User: What is the target, and where does the nanobody sit on it?

Target sequence: MVKLLIIGPPSISTHKLYSRVSREADINLIGIVDNESEIKDIISDDQPDLILVHYAEERLYLAETIKNSFPEMKLMFVLSSSRKDAIFYGLKIGVVSFILNNVTPHCLVRSISNVCEDQHVVSGELVRTLLVNIRTEDFFEKQLFNHKLGKHFSLSRRDNEIAFLVYKNKKNIEIAEYLKLKEKTVRDYVSKIYRKFGVRKRTELIQILTEIMQIEEKMLEK

Starting nanobody: DVQLVESGGGLVQPGGSLRLSCAASGFDDGTDAMGWFRQAPGKEREFIGAINWFKDNPFYAVSVKGRFTISRDNSKNTLYLQMNSLRPEDTAVYYCAAGEFIYRSSKYLAYWGQGTLVTVSS

Backbone model:
Amino acid sequence: MVKLLIIGPPSISTHKLYSRVSREADINLIGIVDNESEIKDIISDDQPDLILVHYAEERLYLAETIKNSFPEMKLMFVLSSSRKDAIFYGLKIGVVSFILNNVTPHCLVRSISNVCEDQHVVSGELVRTLLVNIRTEDFFEKQLFNHKLGKHFSLSRRDNEIAFLVYKNKKNIEIAEYLKLKEKTVRDYVSKIYRKFGVRKRTELIQILTEIMQIEEKMLEK
Amino acid sequence: DVQLVESGGGLVQPGGSLRLSCAASGFDDGTDAMGWFRQAPGKEREFIGAINWFKDNPFYAVSVKGRFTISRDNSKNTLYLQMNSLRPEDTAVYYCAAGEFIYRSSKYLAYWGQGTLVTVSS
């Protein structure tokens, strides 16, 4: 019997999933928790076999905190969309499964069982997202860029995205198309990034970012 | 239309025991879990323990584990809380609650009793 803890508020869209899970004979749903301050105590006391993180895109730091405190804890991410940033962040911290919230109740129950048998389960749509991103040369370079840049500057997620595309020598119109923004908006972001880096032109920014990428340091490890 | 009525509260000395009862009626198809919460003066409601009605596997907060026991009588639709080795910090109003799932937070449970006061004093 699998001891299952769910983190996140229930919603109408997930009600059928949780109702099916709670009635499954081989799964013991020991609670649904939304209070971050109590989660570590509950994990320590009840020792769940699996934690299902609902709307994991909004709880990535909470998930990382759990893995830092309980490195062997199995986490399953339930995602509202196939966004790559949540999937790759989960992989970095050791999440074992990624499911879309539109999965059928039967598939979710089977996935929980498989994860407790040491299988990693990923919804097919998310697998395609992973494969496309792994096949691009930018995937590993982008992760390294974000790590190294974060050691020197405190930038927003959007500023980091734009800075990386500038580093890859993309023009403002290309950045605008990629991020689904107006070109004027990208120009405003780029100008703000210039001020944060203390430069006046694009070539100076690219040079600084290139120098940061050339600094040798350890990759992210446990 | 679920109604919950707690009983069995009272005054007890430290180290003593009490048994609380929660009589439930009007269960609907969406009521699969029952549990106990408590609220000390000036504090938020605190999860004590709960059970899934279809499974005989209760769960407890760390503060009461080993001292409190949850049981049920399905023939009477009654949930029990056996409280042993009581301490002054166990003084609170104890509430029975019900809902579709075991929620550790009180804000998601649909049905509540009126509460029964337990006072532990020397």
């Amino acid at each position: 019997m699998v001891k299952l803890l769910i983190i996140g508020p229930p919603s109408i869209s997930t009600h059928k999933l949780y109702s099916r899970v709670s009635r499954e004979a081989d799964i013991n749903l020991i609670g649904i928790v939304d209070n971050e301050s109590e989660i570590k105590d509950i994990i320590s006391d009840d020792q769940p076999d699996l934690i299902l993180v609902h709307y994991a895109e909004e709880r990535l730091y909470l998930a990382e905190t759990i893995k830092n405190s309980f490195p062997e804890m199995k986490l399953m991410f339930v995602l509202s969309s196939s966004r790559k940033d949540a999937i790759f962040y989960g992989l970095k911290i050791g999440v074992v499964s990624f499911i879309l919230n539109n999965v059928t109740p039967h598939c979710l129950v089977r996935s929980i069982s498989n994860v407790c048998e040491d299988q990693h389960v990923v919804s097919g749509e998310l697998v395609r997202t992973l494969l496309v991103n792994i096949r691009t040369e930018d995937f590993f370079e982008k992760q390294l860029f974000n790590h190294k840049l974060g050691k020197h500057f405190s930038l927003s997620r959007r500023d980091n995205e734009i800075a990386f595309l500038v580093y890859k020598n993309k023009k403002n119109i290309e950045i605008a198309e990629y991020l689904k923004l107006k070109e004027k908006t990208v120009r405003d972001y780029v100008s703000k990034i210039y001020r944060k880096f203390g430069v006046r032109k694009r070539t100076e920014l690219i040079q600084i970012l290139t120098e940061i990428m050339q600094i040798e340091e350890k990759m992210l490890e446990k | 239309d679920v109604q919950l009525v707690e009983s069995g509260g009272g005054l007890v000395q430290p180290g003593g025991s009490l048994r609380l009862s929660c009589a439930a009626s009007g269960f609907d198809d969406g009521t699969d879990a029952m549990g106990w919460f408590r609220q000390a003066p000036g504090k938020e409601r605190e999860f004590i323990g709960a059970i899934n009605w279809f499974k005989d596997n209760p769960f407890y907060a760390v503060s009461v584990k080993g001292r409190f026991t949850i049981s049920r009588d399905n023939s009477k639709n009654t949930l029990y809380l056996q409280m042993n080795s009581l301490r002054p910090e166990d003084t609170a109003v104890y509430y029975c609650a019900a809902g579709e799932f075991i929620y550790r937070s009180s804000k998601y449970l649909a049905y509540w009793g009126q509460g029964t006061l337990v006072t532990v004093s020397s």

Expert: The target is a LuxR C-terminal-related transcriptional regulator from Oceanobacillus. The site spans its strand and loop from Ile27 to Asp34, helical residues from His15 to Arg23 and Asp41 to Asp46, and nearby loops. Numbering is sequential along each chain, with no antibody scheme. Every structure here, and every gain, loss or tie, is computed rather than measured.

User: What does lysine in place of Arg104 do in the binder's CDR3?

Expert: It is predicted to bind far worse than the start. Arginine forms a salt bridge with target Asp46, hydrogen-bonds to the backbone of Ile30 and Ile32, and rests against Val33 and Ile42. The lysine design cannot be placed reliably, but the result suggests that positive charge alone is insufficient.

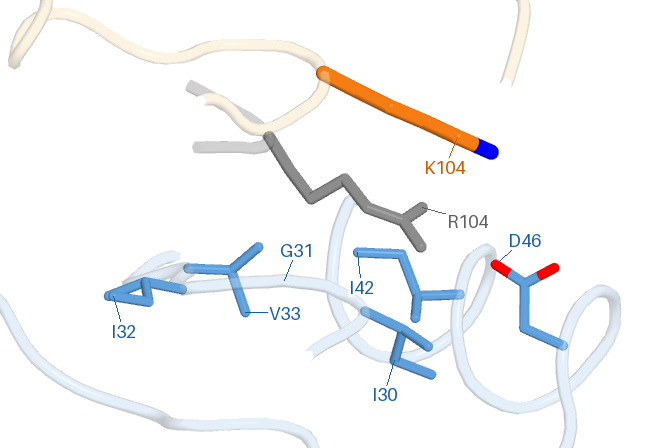
Lysine (orange) in place of Arg104 (gray), with target residues including Ile30, Ile32 and Asp46 in blue. Here and below, any dashes link polar atoms that lie close in one sampled model; the description keeps to bonds found in a majority of the models.

User: And lysine in place of Asn57, in CDR2?

Expert: It scores about level with the start, which remains the current lead. Asparagine lies against target Asn28, whereas lysine comes near the like-charged target Lys3, apparently at little net cost.

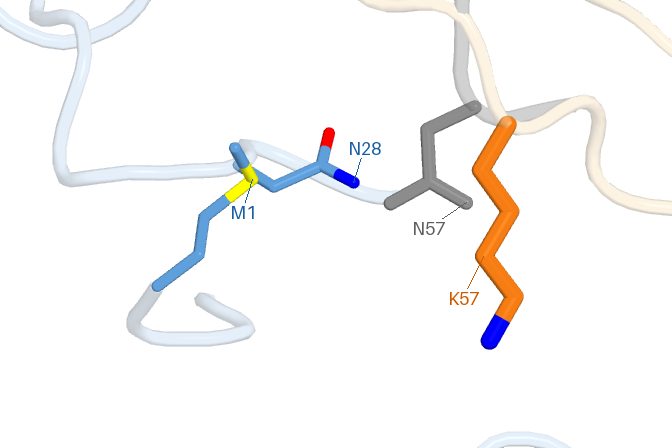
Lysine in place of Asn57, with target Met1 and Asn28.

User: What about methionine in place of the binder's Lys55?

Expert: That change is expected to hurt. This CDR2 lysine hydrogen-bonds to the target backbone at Ser22, Glu24 and Ile27. The new design's placement is uncertain, but methionine's side chain cannot donate such bonds, which probably explains the loss.

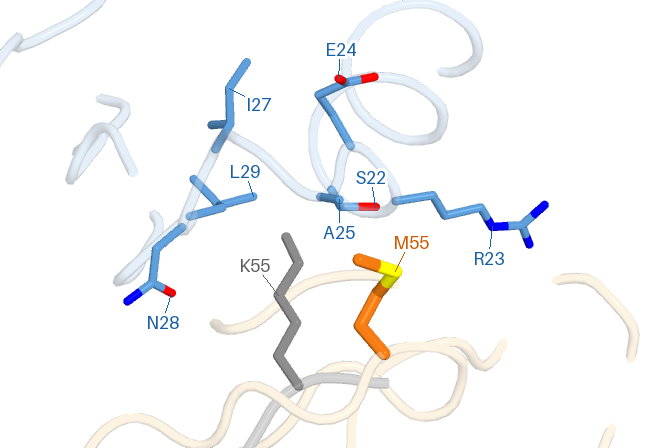
Methionine in place of Lys55, with target Ser22, Glu24 and Ile27.

User: How does glutamate in place of Asp32 fare in CDR1?

Expert: Predicted binding is about the same, so aspartate stays. The longer acid keeps the salt bridge to target Arg23 and also leans against that residue. Losses elsewhere, including binder Asp29's backbone hydrogen bond to Arg23, may offset this.

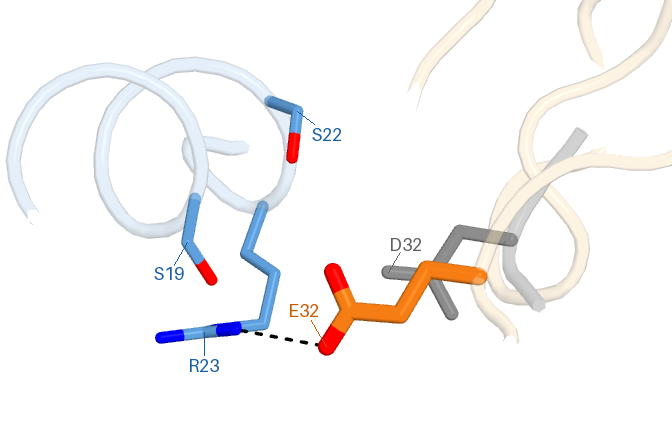
Glutamate in place of Asp32, with target Ser19, Ser22 and Arg23.

User: What happens with leucine in place of Ile102, in CDR3?

Expert: The design scores below the current lead. Isoleucine sits against target Gly31 and pairs backbone to backbone with target Ile32. Moving the side chain's branch point may disturb that fit in this setting, though there is no dependable structure to check.

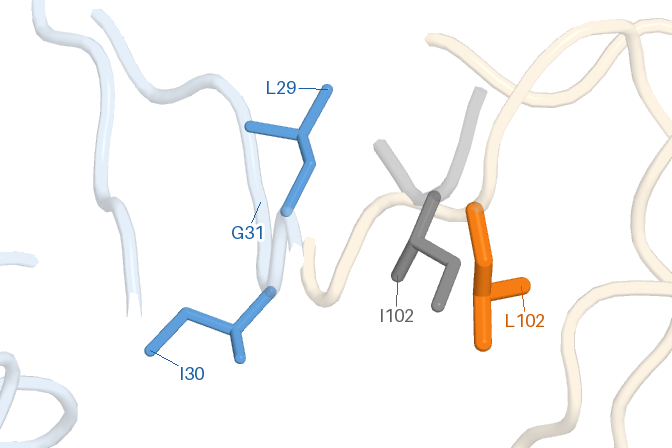
Leucine in place of Ile102, with target Leu29, Ile30 and Gly31.

User: And histidine in place of the binder's Arg104?

Expert: It is expected to hurt badly, and its position is unresolved. Histidine is shorter and mostly uncharged. Taken with lysine, this suggests that linking target Asp46 and the Ile30 backbone takes arginine's reach and broad, hydrogen-bonding tip.

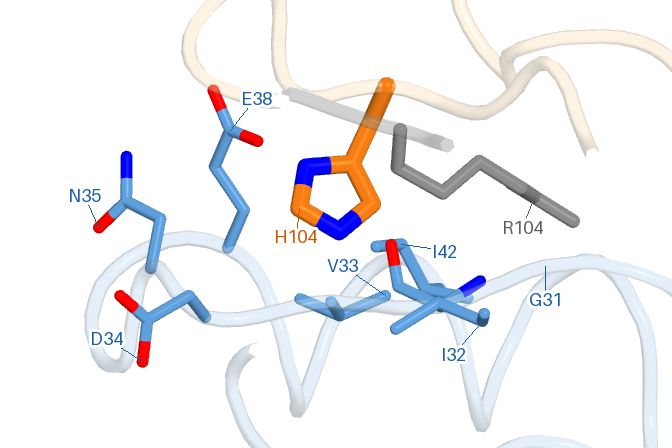
Histidine in place of Arg104, laid onto the earlier design's pose, with target Ile32, Val33 and Ile42.

User: What does serine in place of Phe101 do in CDR3?

Expert: It scores about even with the current lead and is not kept. The ring contacts target His15, Tyr18, Ser19, Ser22 and Ile32, while serine only grazes that area. Binder Asp32 gains a hydrogen bond to target Ser19, and binder Lys65 trades a hydrogen bond for a salt bridge at target Asp45. The ring seems dispensable despite its contacts.

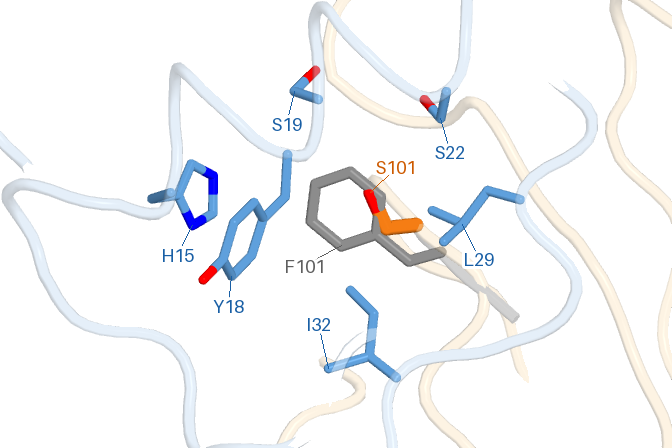
Serine in place of Phe101, with target Tyr18, Ser19, Ser22 and Ile32.

User: How about tryptophan in place of Phe59, in CDR2?

Expert: This design is predicted to bind worse. Phenylalanine lies against target Asn28 and Ile30. The larger ring may crowd that surface, although its contacts cannot be modelled with confidence.

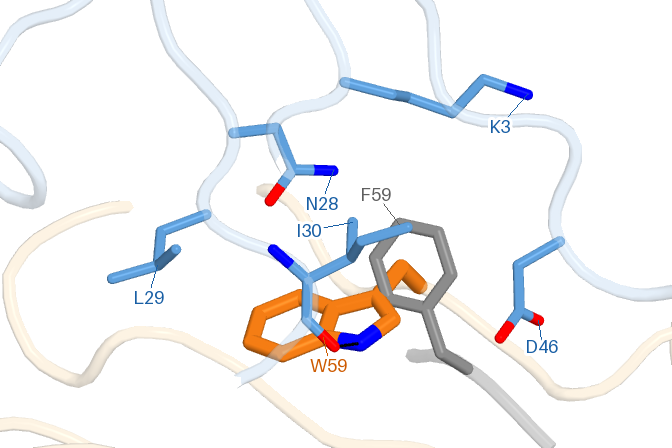
Tryptophan in place of Phe59, with target Asn28, Ile30 and Asp46.

User: And histidine in place of the binder's Ile102?

Expert: It scores far below the current lead. No trustworthy arrangement emerges, but a polar ring plausibly fits poorly beside target Gly31, where the two backbones come close.

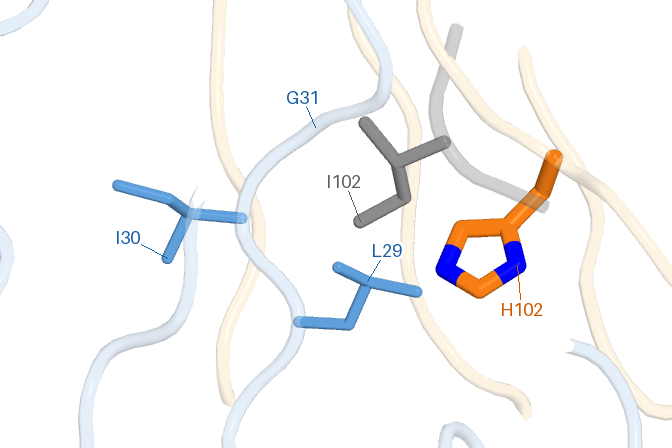
Histidine in place of Ile102, with target Leu29, Ile30 and Gly31.

User: What about alanine in place of the binder's Phe101?

Expert: It is predicted to bind better and becomes the current lead. Alanine gives up the ring's broad contact, only brushing target Ser22, Leu29 and Ile32. Binder Asn52 gains hydrogen bonds to target Ser22 and Asn28, though binder Val62 loses touch with target Asp45. Less bulk may let neighbours settle, and a methyl group may suit this partly nonpolar patch better than serine's hydroxyl.

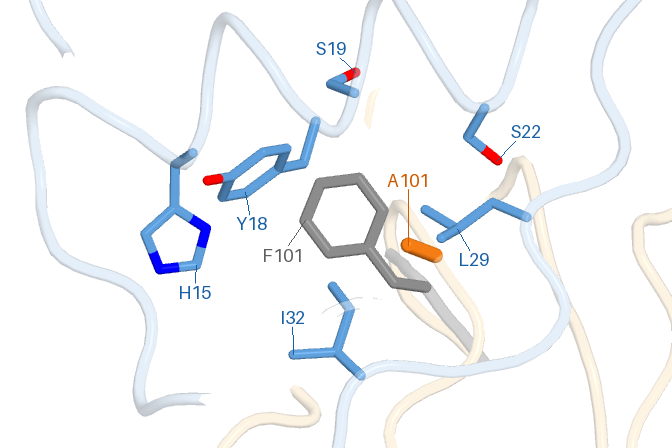
Alanine in place of Phe101, with target Ser22, Leu29 and Ile32.

User: With Ala101 in the binder, what does leucine in place of Ile102 do?

Expert: The change is expected to hurt. Leucine keeps the backbone bond to target Ile32 but loses isoleucine's contact with Ile30 and Gly31. Binder Asn52 also shifts its hydrogen bonding away from target Asn28 and Leu29. The lost packing is a possible cause.

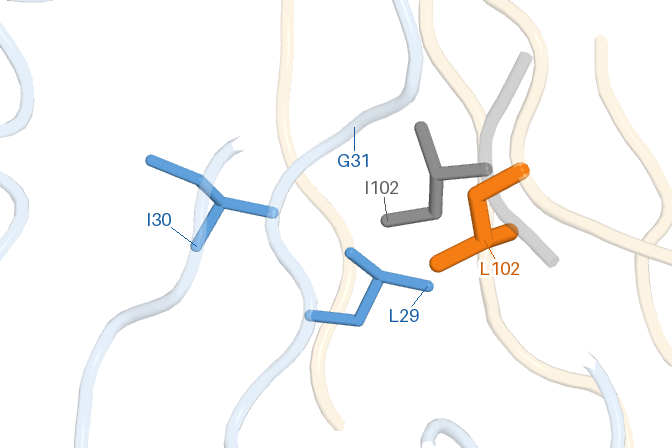
Leucine in place of Ile102, beside target Leu29, Ile30 and Gly31.

User: And valine in place of the binder's Phe59?

Expert: This design scores above the current lead and replaces it, carrying both Val59 and Ala101. Phenylalanine touches target Asn28, Ile30 and Asp46, whereas valine keeps only Ile30. Binder Asn52 moves from target Asn28 and Leu29 to the backbone of Ser22. Given the tryptophan result, a compact nonpolar group seems to fit best, though the contacts alone do not explain the gain.

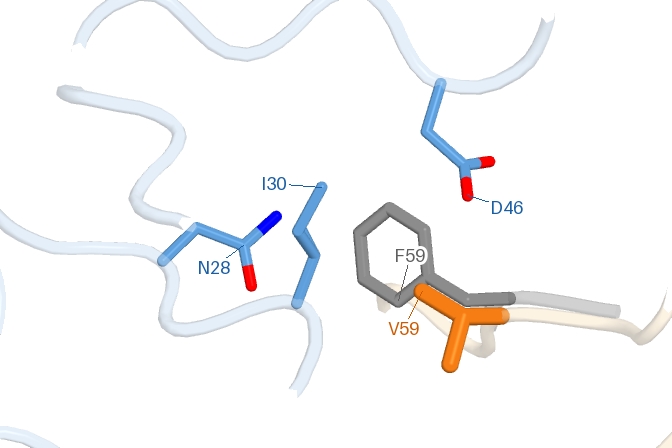
Valine in place of Phe59, with target Asn28, Ile30 and Asp46.

User: What does valine in place of the binder's Ala101 do?

Expert: It is predicted to bind about equally well, so alanine stays. Valine makes fuller contact with target Ser19, Leu29 and Ile32, and binder Tyr103 gains a hydrogen bond to target His15. However, binder Asp32 and Asn52 lose their bonds to target Ser19 and Ser22, perhaps cancelling the benefit.

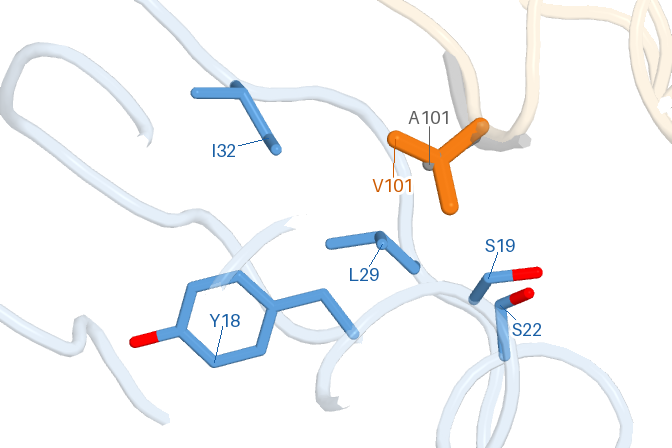
Valine in place of Ala101, with target Ser19, Leu29 and Ile32.

User: With Val59 and Ala101 in the binder, how does leucine in place of Ile102 fare?

Expert: Here it scores about level with the current lead, and isoleucine stays. Leucine again keeps the bond to target Ile32 and loses Gly31. This time binder Arg104 picks up contact with Gly31, and binder Asn52 switches from target Ser22 to Asn28 and Leu29. These shifts may compensate, so the cost of a change can depend on its surroundings.

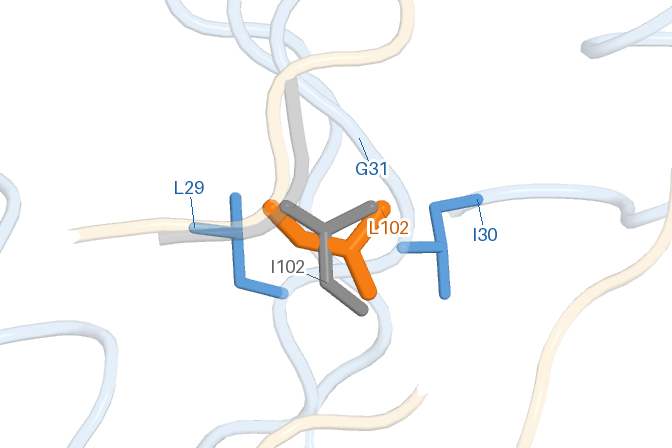
Leucine in place of Ile102, near target Leu29, Ile30 and Gly31.

User: And phenylalanine in place of Tyr108, in CDR3?

Expert: The change is expected to be neutral and is not kept. Either ring rests against target Pro9, Pro10 and Asp34. Tyrosine's hydrogen bond to Asp34 disappears, so it seems to add little.

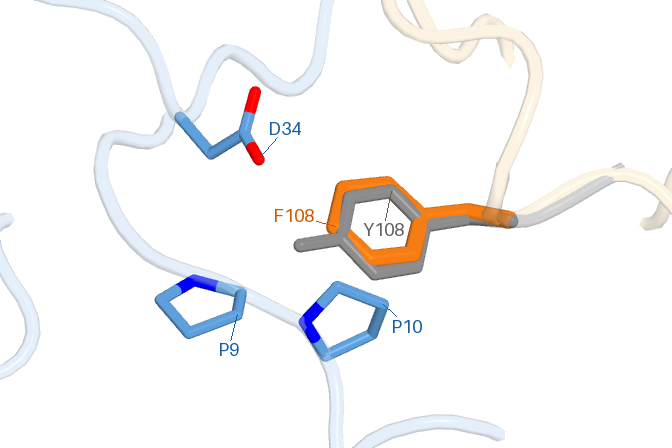
Phenylalanine in place of Tyr108, with target Pro9, Pro10 and Asp34.

User: Which design is best overall?

Expert: The one with valine in place of Phe59 and alanine in place of Phe101. It is predicted to bind far better than the start, with moderate confidence in the modelled interface.

Final nanobody: DVQLVESGGGLVQPGGSLRLSCAASGFDDGTDAMGWFRQAPGKEREFIGAINWFKDNPVYAVSVKGRFTISRDNSKNTLYLQMNSLRPEDTAVYYCAAGEAIYRSSKYLAYWGQGTLVTVSS

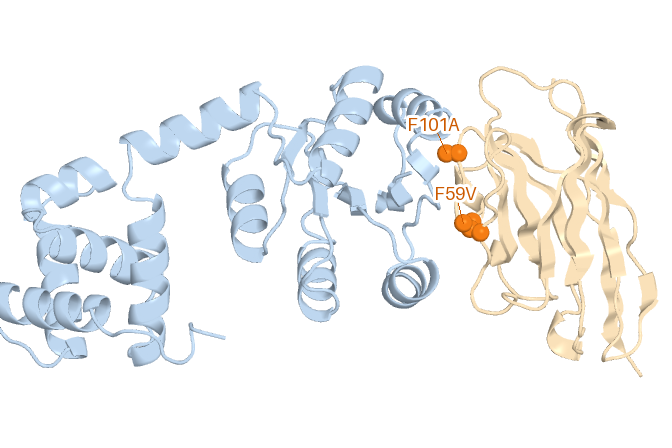
The final complex, with the target pale blue, the binder pale orange, and binder Val59 and Ala101 as orange spheres.

User: What does this target want from a binder?

Expert: The predictions favor a CDR3 that pairs with the backbone of target Ile32, with isoleucine at binder position 102 and arginine at 104 reaching target Asp46. They also favor lysine at binder position 55, donating hydrogen bonds to the target backbone. Around these anchors, they prefer compact nonpolar side chains: valine at 59, and alanine or valine at 101. Tyrosine or phenylalanine serves at 108.

They argue against lysine or histidine at 104, histidine at 102, methionine at 55 and tryptophan at 59, while leucine at 102 is at best neutral.